Antibody substitutions against UPF0291 protein lp_2062

The target, UPF0291 protein lp_2062 from Lactiplantibacillus plantarum: MISKELLARINELAHKAKAEGLTELEEAERQELRQKYLKEFRAGFRQQVEMLQVYDKDGKEVTPEKVRQVQRDRGLRDD

The starting binder, an antibody Fv: VH: QITLKESGPTLVKPTQTLTLTCTFSGFPFNTDDIVLSWIRQPPGKALEWLALIFSDDLRRNNPSLKSRLTVTKDTSKNQVVLTMTNMDPVDTATYYCARFDFLNLKMYWGQGTLVTVSS VL: DIQMTQSPSSLSTSVGDRVTITCRASQGVYSVLAWYQQKPGKAPKLLIYEATSLESGVASRFSGSGSGTDFTFTISSLQPEDVATYFCQQLLSLPWTFGQGTKLEIK

In silico complex, binder last:
Amino acid sequence: MISKELLARINELAHKAKAEGLTELEEAERQELRQKYLKEFRAGFRQQVEMLQVYDKDGKEVTPEKVRQVQRDRGLRDD
Amino acid sequence: QITLKESGPTLVKPTQTLTLTCTFSGFPFNTDDIVLSWIRQPPGKALEWLALIFSDDLRRNNPSLKSRLTVTKDTSKNQVVLTMTNMDPVDTATYYCARFDFLNLKMYWGQGTLVTVSS
Amino acid sequence: DIQMTQSPSSLSTSVGDRVTITCRASQGVYSVLAWYQQKPGKAPKLLIYEATSLESGVASRFSGSGSGTDFTFTISSLQPEDVATYFCQQLLSLPWTFGQGTKLEIK
């Protein structure tokens, strides 16, 4: 899950940029926060079992059976 | 200049498998801040996100499509491929390839390709 | 999932009129929201990103406002070339979701 504090600060800087512009320090902060947002967005994939699909380098699905069973139990796959 | 172009069949029959290719150019696809995505739009209806893939093969599919979707990439050809099994007339839509950039929060879209599913 | 509810679904108004379209998210999306213009047979065109930022090359009559759950898209003075469908997209979390669109026409 992406941190509420991170998102709140990104939101604050987005509105300040529109209203007044950002200082150089604030622009650097915004870029750092967007990188952290990206990192947390990617990390959240491990927590979303319903969307998890694992592939080998040839593109064949190798999703673990325990995960497949959870997905079947939730009605998200039929195979 | 960023370009994304979808290609593949425009007509498929029910139960067939659809394969669409997105050929992209104008940006490197080797960093963790860019994702390529498939999105569709049935005629007259809202857009629906289908899948995304990062350059390191981290990927997600929309669970509403269950296991029907596979997204793969071939970086040597600058291509991302969507495979969708068991097509049905309700899957008739324009299919878009899109690029989302996490550092500027902008999405760029291909021209889209209409796929009609009918007997 | 975060649902995006857009209103109105269609709008018919006159050249020069102010147009206001709204999107409401079922959960807060902060500013991670975009607005698009789509003409028949064409791909969506980005107008507004990060809720309020105007995309490069987009006319200044287009604007966006709001954060959290309530977002507004405005055309300050409607032009003939603005006839299109407009919709929002939240980009906070997967599945990314879209408003159903507002079809804008000129009387």

The site is largely helical. The heavy chain meets a hydrophobic patch formed by target Y37, L38, F41 and F45, flanked by the positively charged R34 and R42, and also reaches target M51 and the C-terminal tail. The light chain shares that patch and lies against target residues from L7 to K18.

Structures and binding outcomes alike come from computation, with nothing measured. Numbering is sequential along each chain and follows no antibody scheme. Each trial is made from and compared with the reference, the best design so far.

1. What's the binding verdict on heavy-chain R to A at position 60, L to M at position 105 and M to S at position 107? The arginine hydrogen-bonds to the backbone of target F45 and rests against F45, M51 and L52, the leucine touches target Y37, and the old methionine has no stable contact. Indifferent: no real change is predicted. Heavy-chain A60 keeps only its packing against target F45, M105 reaches target R34 as well as Y37, and S107 makes no lasting contact. Gains and losses may cancel, or each may be small. The start remains the reference.

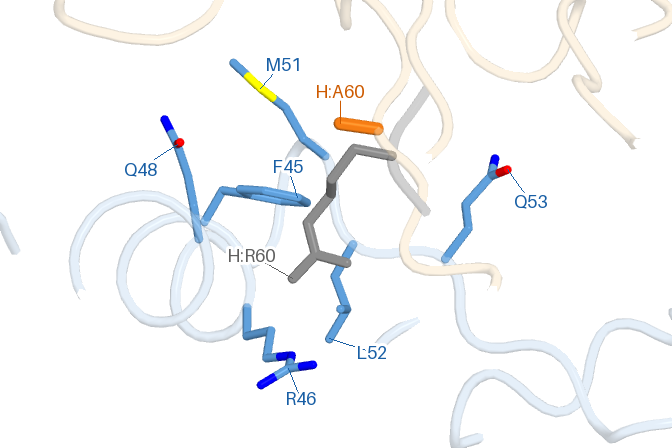
Heavy-chain R to A at position 60, with the old side chain gray, the new one orange, and target residues including F45, M51 and L52 blue. Here and below, any dashes link polar atoms that lie close in one sampled model; the text goes by what most predictions agree on, which may be fewer bonds.

2. Which direction does binding move with heavy-chain L to M at position 105 and light-chain Y to W at position 30? The leucine touches target Y37, and the tyrosine, in CDR-L1, lies against target L7, A8 and N11. Upward, by prediction. Both new residues keep those contacts, while the methionine adds target R34 and the tryptophan adds target K4. A longer flexible chain and a broader ring plausibly cover more helical surface, though neither is tested alone. Both enter the reference.

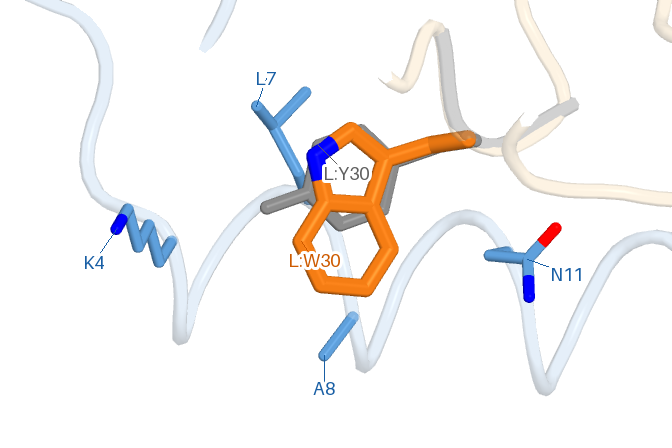
Light-chain Y to W at position 30, with target K4, L7, A8 and N11.

3. True or false: heavy-chain R to K at position 59 and R to A at position 60, with light-chain W to Y at position 30, strengthen binding? The first arginine touches target Y55, the second target F45, M51 and L52, and the tryptophan target K4, L7, A8 and N11. False; predicted binding gets weaker. The lysine trades target Y55 for a backbone hydrogen bond to target R74, the alanine touches only target F45, and the tyrosine misses target K4. Reduced coverage may explain the decline, but the three effects cannot be separated here. The reference stands.

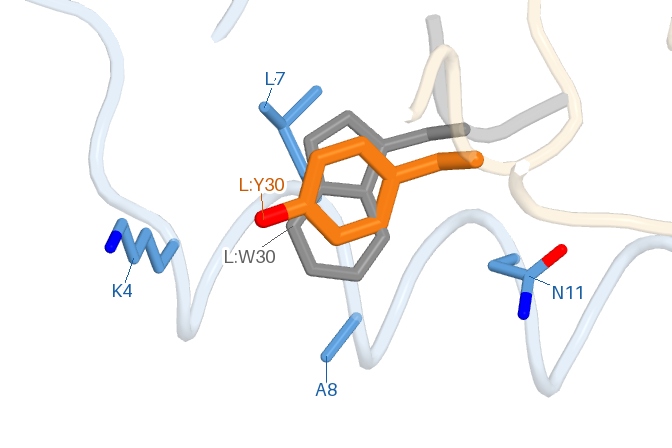
Light-chain W to Y at position 30, with target K4, L7, A8 and N11.

4. Does heavy-chain D to Y at position 32 favour binding or disfavour it? This CDR-H1 aspartate sits against target R42. Neither, it seems from the prediction. The tyrosine meets the same arginine, suggesting that the contact does not depend on a negative charge. The reference keeps the aspartate.

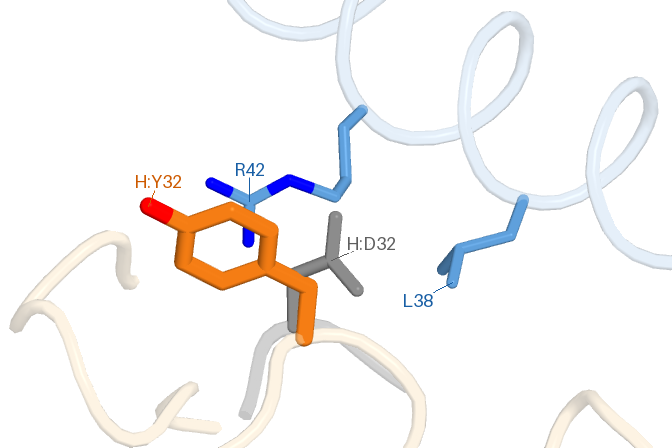
Heavy-chain D to Y at position 32, with target L38 and R42.

5. Is a variant with heavy-chain F to V at position 54 and F to N at position 102, plus light-chain T to Q at position 52, predicted to be the better binder? The first phenylalanine contacts target L38, F41, R42 and F45, the second target Y37, L38 and F41, and the threonine target H15 and K18. No, predicted comparable. However, the antibody docks differently, and all three new side chains only graze the target. The tie therefore says little about whether the original arrangement can spare its rings. Nothing is carried forward.

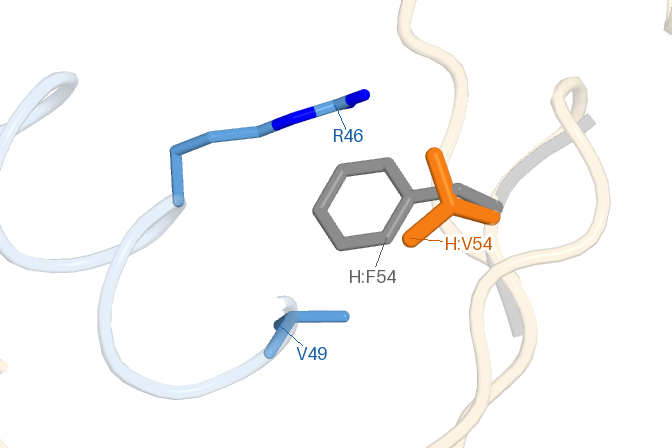
Heavy-chain F to V at position 54, with the old binder laid onto the new pose beside target R46 and V49.

6. Is binding increased, decreased or unchanged by heavy-chain D to I at position 33, R to V at position 60 and N to W at position 104? The aspartate brushes target L38 and the asparagine target R34, while the arginine engages target F45, M51 and L52. Decreased, as modelled. The isoleucine settles against target L38, the valine keeps only target F45, and the tryptophan skims target Q31 and R34. Heavy-chain L52 and F54 both lose target F45, and the latter also loses target F41. Looser packing over the aromatic patch is a possible cause, though no single substitution can be blamed. The reference stands.

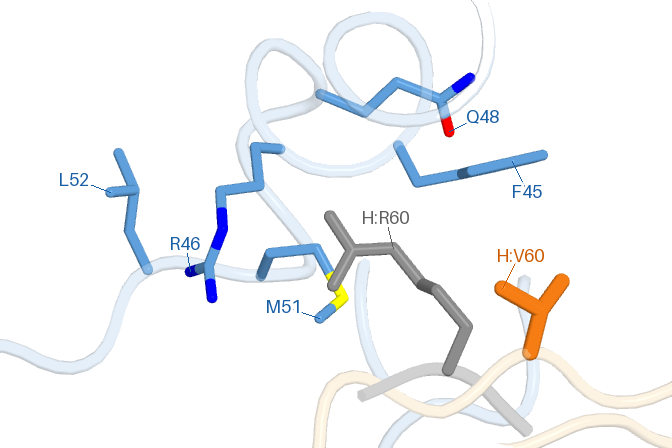
Heavy-chain R to V at position 60, with target F45, M51 and L52.

7. What's the binding verdict on heavy-chain R to A at position 60 alone? This CDR-H2 arginine bonds to the backbone of target F45 and lies across F45, M51 and L52. Indifferent: computed binding hardly changes. The alanine retains only packing against target F45, so the arginine's other contacts appear dispensable in this setting. New contacts from heavy-chain K66 and S67 to the target's tail may compensate. The reference keeps the arginine.

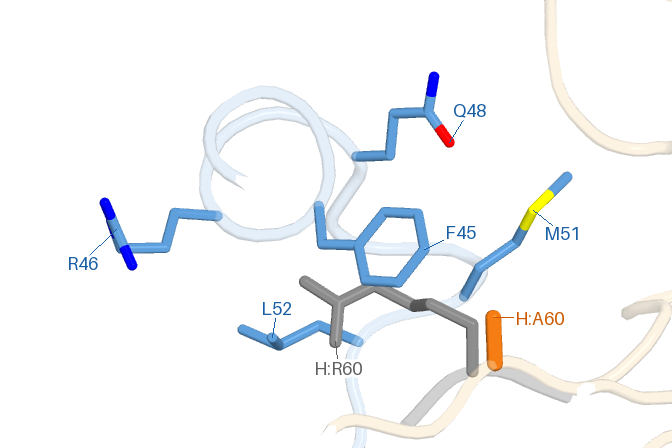
Heavy-chain R to A at position 60, with target F45, M51 and L52.

8. Which direction does binding move with light-chain L to V at position 94? This CDR-L3 leucine nestles among target F41, F45 and M51. Slightly downward, by prediction. The valine touches only target F45. It is still hydrophobic but is a carbon shorter, and probably cannot span the cluster. The leucine stays.

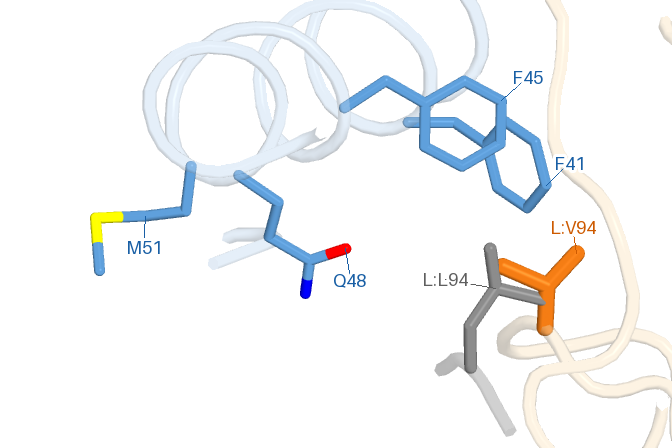
Light-chain L to V at position 94, with target F41, F45 and M51.

9. True or false: heavy-chain R to K at position 59 with R to A at position 60 strengthens binding? The first arginine rests on target Y55, and the second on target F45, M51 and L52. False; binding is predicted to weaken. The lysine merely brushes target F45, which is also the alanine's only partner, so this stretch of CDR-H2 may have given up too much surface. The result also shows that the heavy-chain pair from trial 3 is unfavourable without the light-chain substitution. Neither is kept.

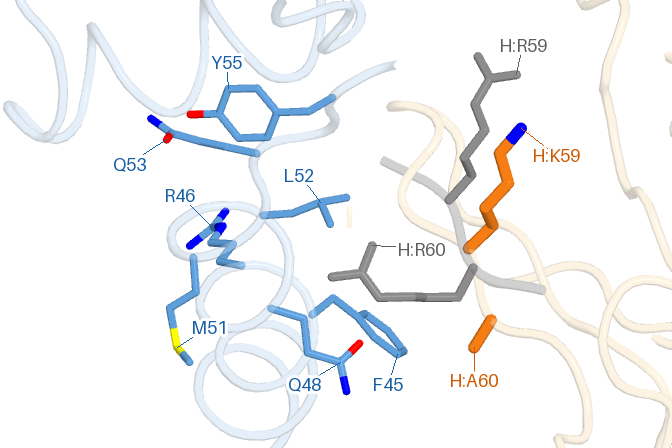
Heavy-chain R to K at position 59 and R to A at position 60, with target F45, M51, L52 and Y55.

10. Does heavy-chain R to K at position 59 alone favour binding or disfavour it? The arginine lies against target Y55. Neither, the modelling suggests. The lysine gives up that contact and grazes target F45, while heavy-chain D56 gains a salt bridge to target R46. Read with trials 7 and 9, this suggests that either arginine can cover for the other's replacement, whereas replacing both has a cost. The reference is unchanged.

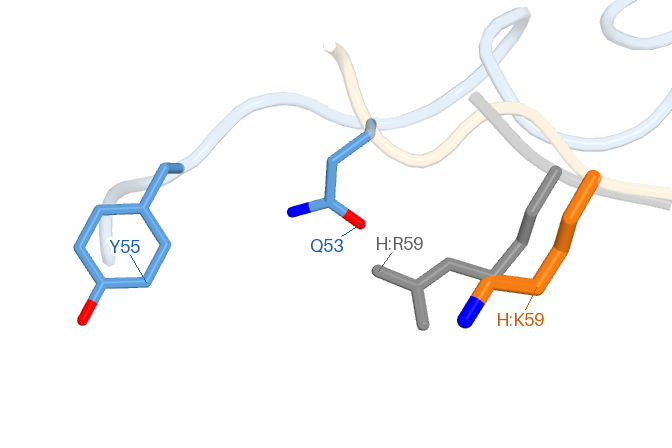
Heavy-chain R to K at position 59, with target Q53 and Y55.

11. Is the variant with light-chain V to M at position 32 predicted to be the better binder? This CDR-L1 valine scarcely reaches target Y37. Yes, predicted better. The methionine fits against both target I10 and Y37. Its long, flexible, nonpolar side chain probably fills space that the short, branched valine leaves open. As the only substitution it earns the credit, and it joins the reference.

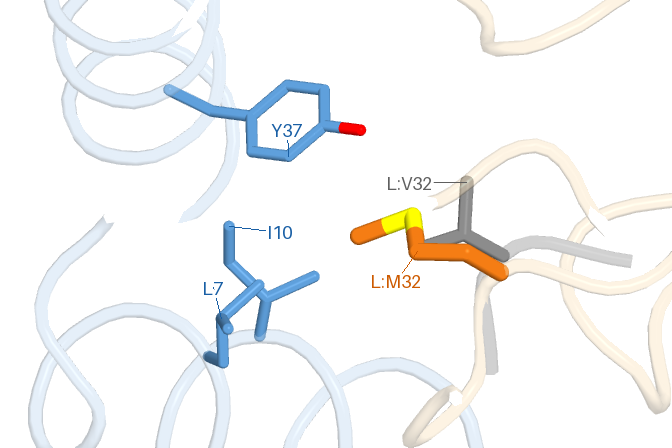
Light-chain V to M at position 32, with target L7, I10 and Y37.

12. Is binding increased, decreased or unchanged by heavy-chain D to A at position 32 and L to A at position 103? The aspartate touches target R42, while the CDR-H3 leucine touches target Q35 and hydrogen-bonds through its own backbone to target R34. Essentially unchanged, as computed. Heavy-chain A32 only brushes target L38, and heavy-chain A103 loses the packing but keeps the hydrogen bond. That bond needs no particular side chain, which may explain the tolerance. Neither alanine is adopted.

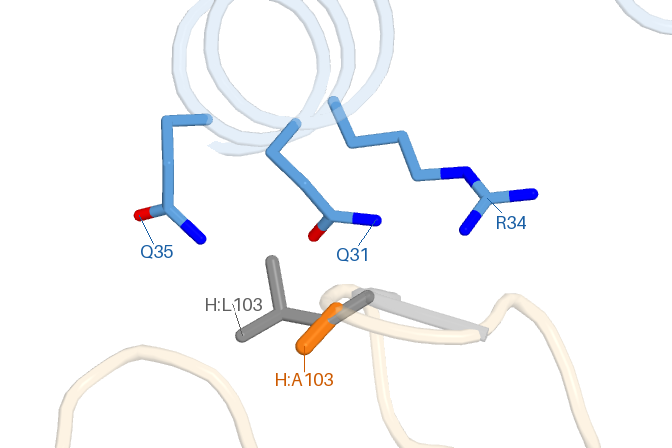
Heavy-chain L to A at position 103, with target Q31, R34 and Q35.

13. What's the binding verdict on heavy-chain D to Q at position 32, R to I at position 60 and M to E at position 105? The aspartate meets target R42, the arginine target F45 and M51, and the methionine target R34. Unfavourable: far weaker binding is predicted. The glutamine still touches target R42 and the isoleucine target F45, but the glutamate finds no stable partner. The antibody shifts, with heavy-chain F54 losing target L38 and F41. Since heavy-chain positions 32 and 60 each tolerate another residue, a charge placed beside the hydrophobic patch is a reasonable suspect, although it is not tested alone. The reference stands.

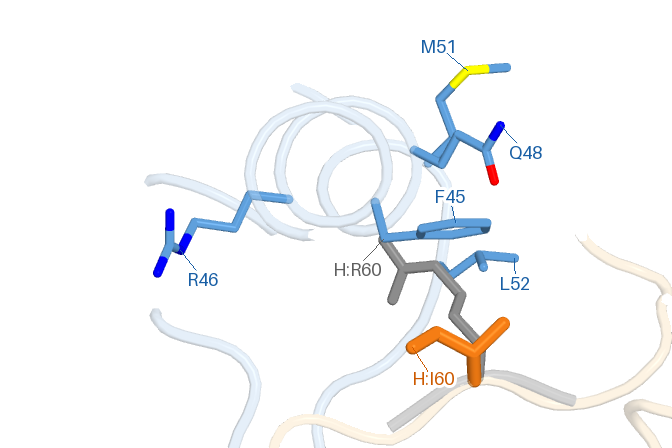
Heavy-chain R to I at position 60, with target F45, M51 and L52.

14. Which direction does binding move with heavy-chain D to N at position 33 and N to T at position 104, plus light-chain T to V at position 52? The old heavy-chain residues skim target L38 and R34 respectively, while the CDR-L2 threonine hydrogen-bonds to the backbone of target A14 and touches H15 and K18. Upward, by prediction. The valine exchanges that bond for packing against target A14 and keeps H15 and K18, while both heavy-chain contacts stay marginal. A nonpolar group of similar size may suit the target's alanine and the hydrocarbon stem of its lysine, but the credit cannot be divided. All three enter the reference.

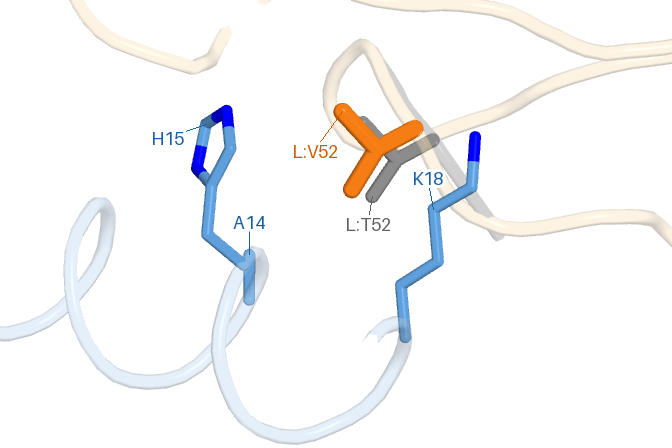
Light-chain T to V at position 52, with target A14, H15 and K18.

15. True or false: heavy-chain F to Y at position 54 with L to T at position 103 strengthens binding? The phenylalanine contacts target L38, R42 and F45, and the leucine touches target R34 and Q35 while its backbone bonds to target Q31 and R34. False; predicted binding is essentially unchanged. The tyrosine retains only target R42, and the threonine only the backbone bond to target R34. New hydrogen bonds, including one from heavy-chain N33 to target Q35, may offset the lost packing. Neither substitution is kept.

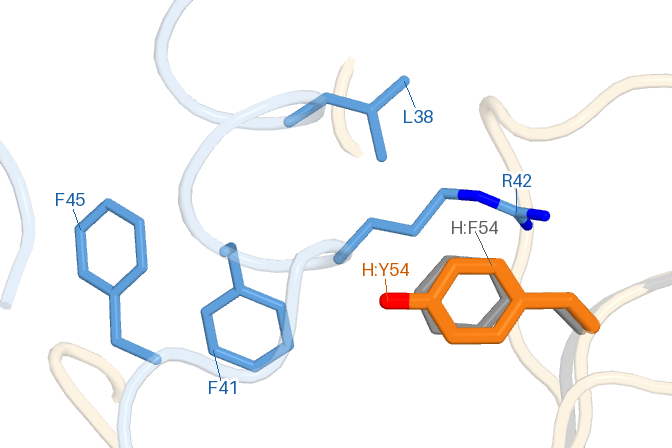
Heavy-chain F to Y at position 54, with target L38, F41, R42 and F45.

The best design overall comes from trial 14. It is predicted to bind far better than the start, and its interface is modelled with confidence. Its new residues are heavy-chain N33, T104 and M105 and light-chain W30, M32 and V52.

Its sequence: VH: QITLKESGPTLVKPTQTLTLTCTFSGFPFNTDNIVLSWIRQPPGKALEWLALIFSDDLRRNNPSLKSRLTVTKDTSKNQVVLTMTNMDPVDTATYYCARFDFLTMKMYWGQGTLVTVSS VL: DIQMTQSPSSLSTSVGDRVTITCRASQGVWSMLAWYQQKPGKAPKLLIYEAVSLESGVASRFSGSGSGTDFTFTISSLQPEDVATYFCQQLLSLPWTFGQGTKLEIK

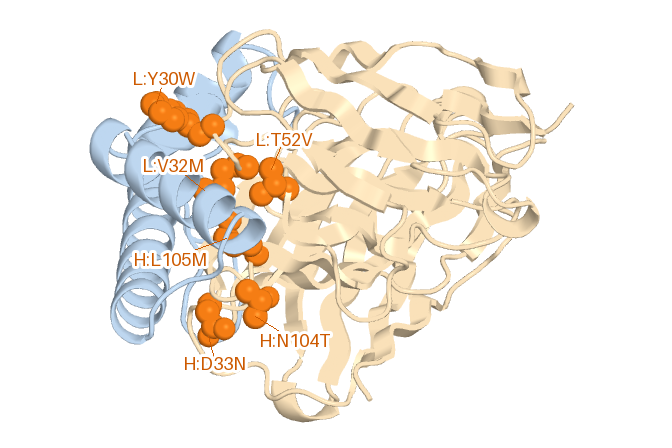
The whole final complex, with the target pale blue, the binder pale orange and the side chains that differ from the start as orange spheres.

The predictions favour broad hydrophobic coverage of target Y37, L38, F41, F45 and M51. The rings of heavy-chain F54 and F102 supply it, together with heavy-chain L52 and L58 and light-chain L94 and W96. At the edges, the acidic heavy-chain D56 and light-chain E50 form salt bridges with target R42 and R34 respectively, though neither is varied here.

The clearest preference is for nonpolar side chains with enough reach: methionine over valine at light-chain position 32 and, slightly, leucine over valine at light-chain position 94. Favoured only as parts of combinations are a large aromatic at light-chain position 30, a small nonpolar residue at light-chain position 52, methionine at heavy-chain position 105, and neutral polar residues at heavy-chain positions 33 and 104. Heavy-chain positions 32 and 103 appear permissive.

The predictions argue against replacing heavy-chain R59 and R60 together, and against combinations that pull heavy-chain L52 and F54 off the hydrophobic patch without compensating contacts. More tentatively, they disfavour a negative charge at heavy-chain position 105 and valine or isoleucine at heavy-chain position 60, each seen only alongside other substitutions.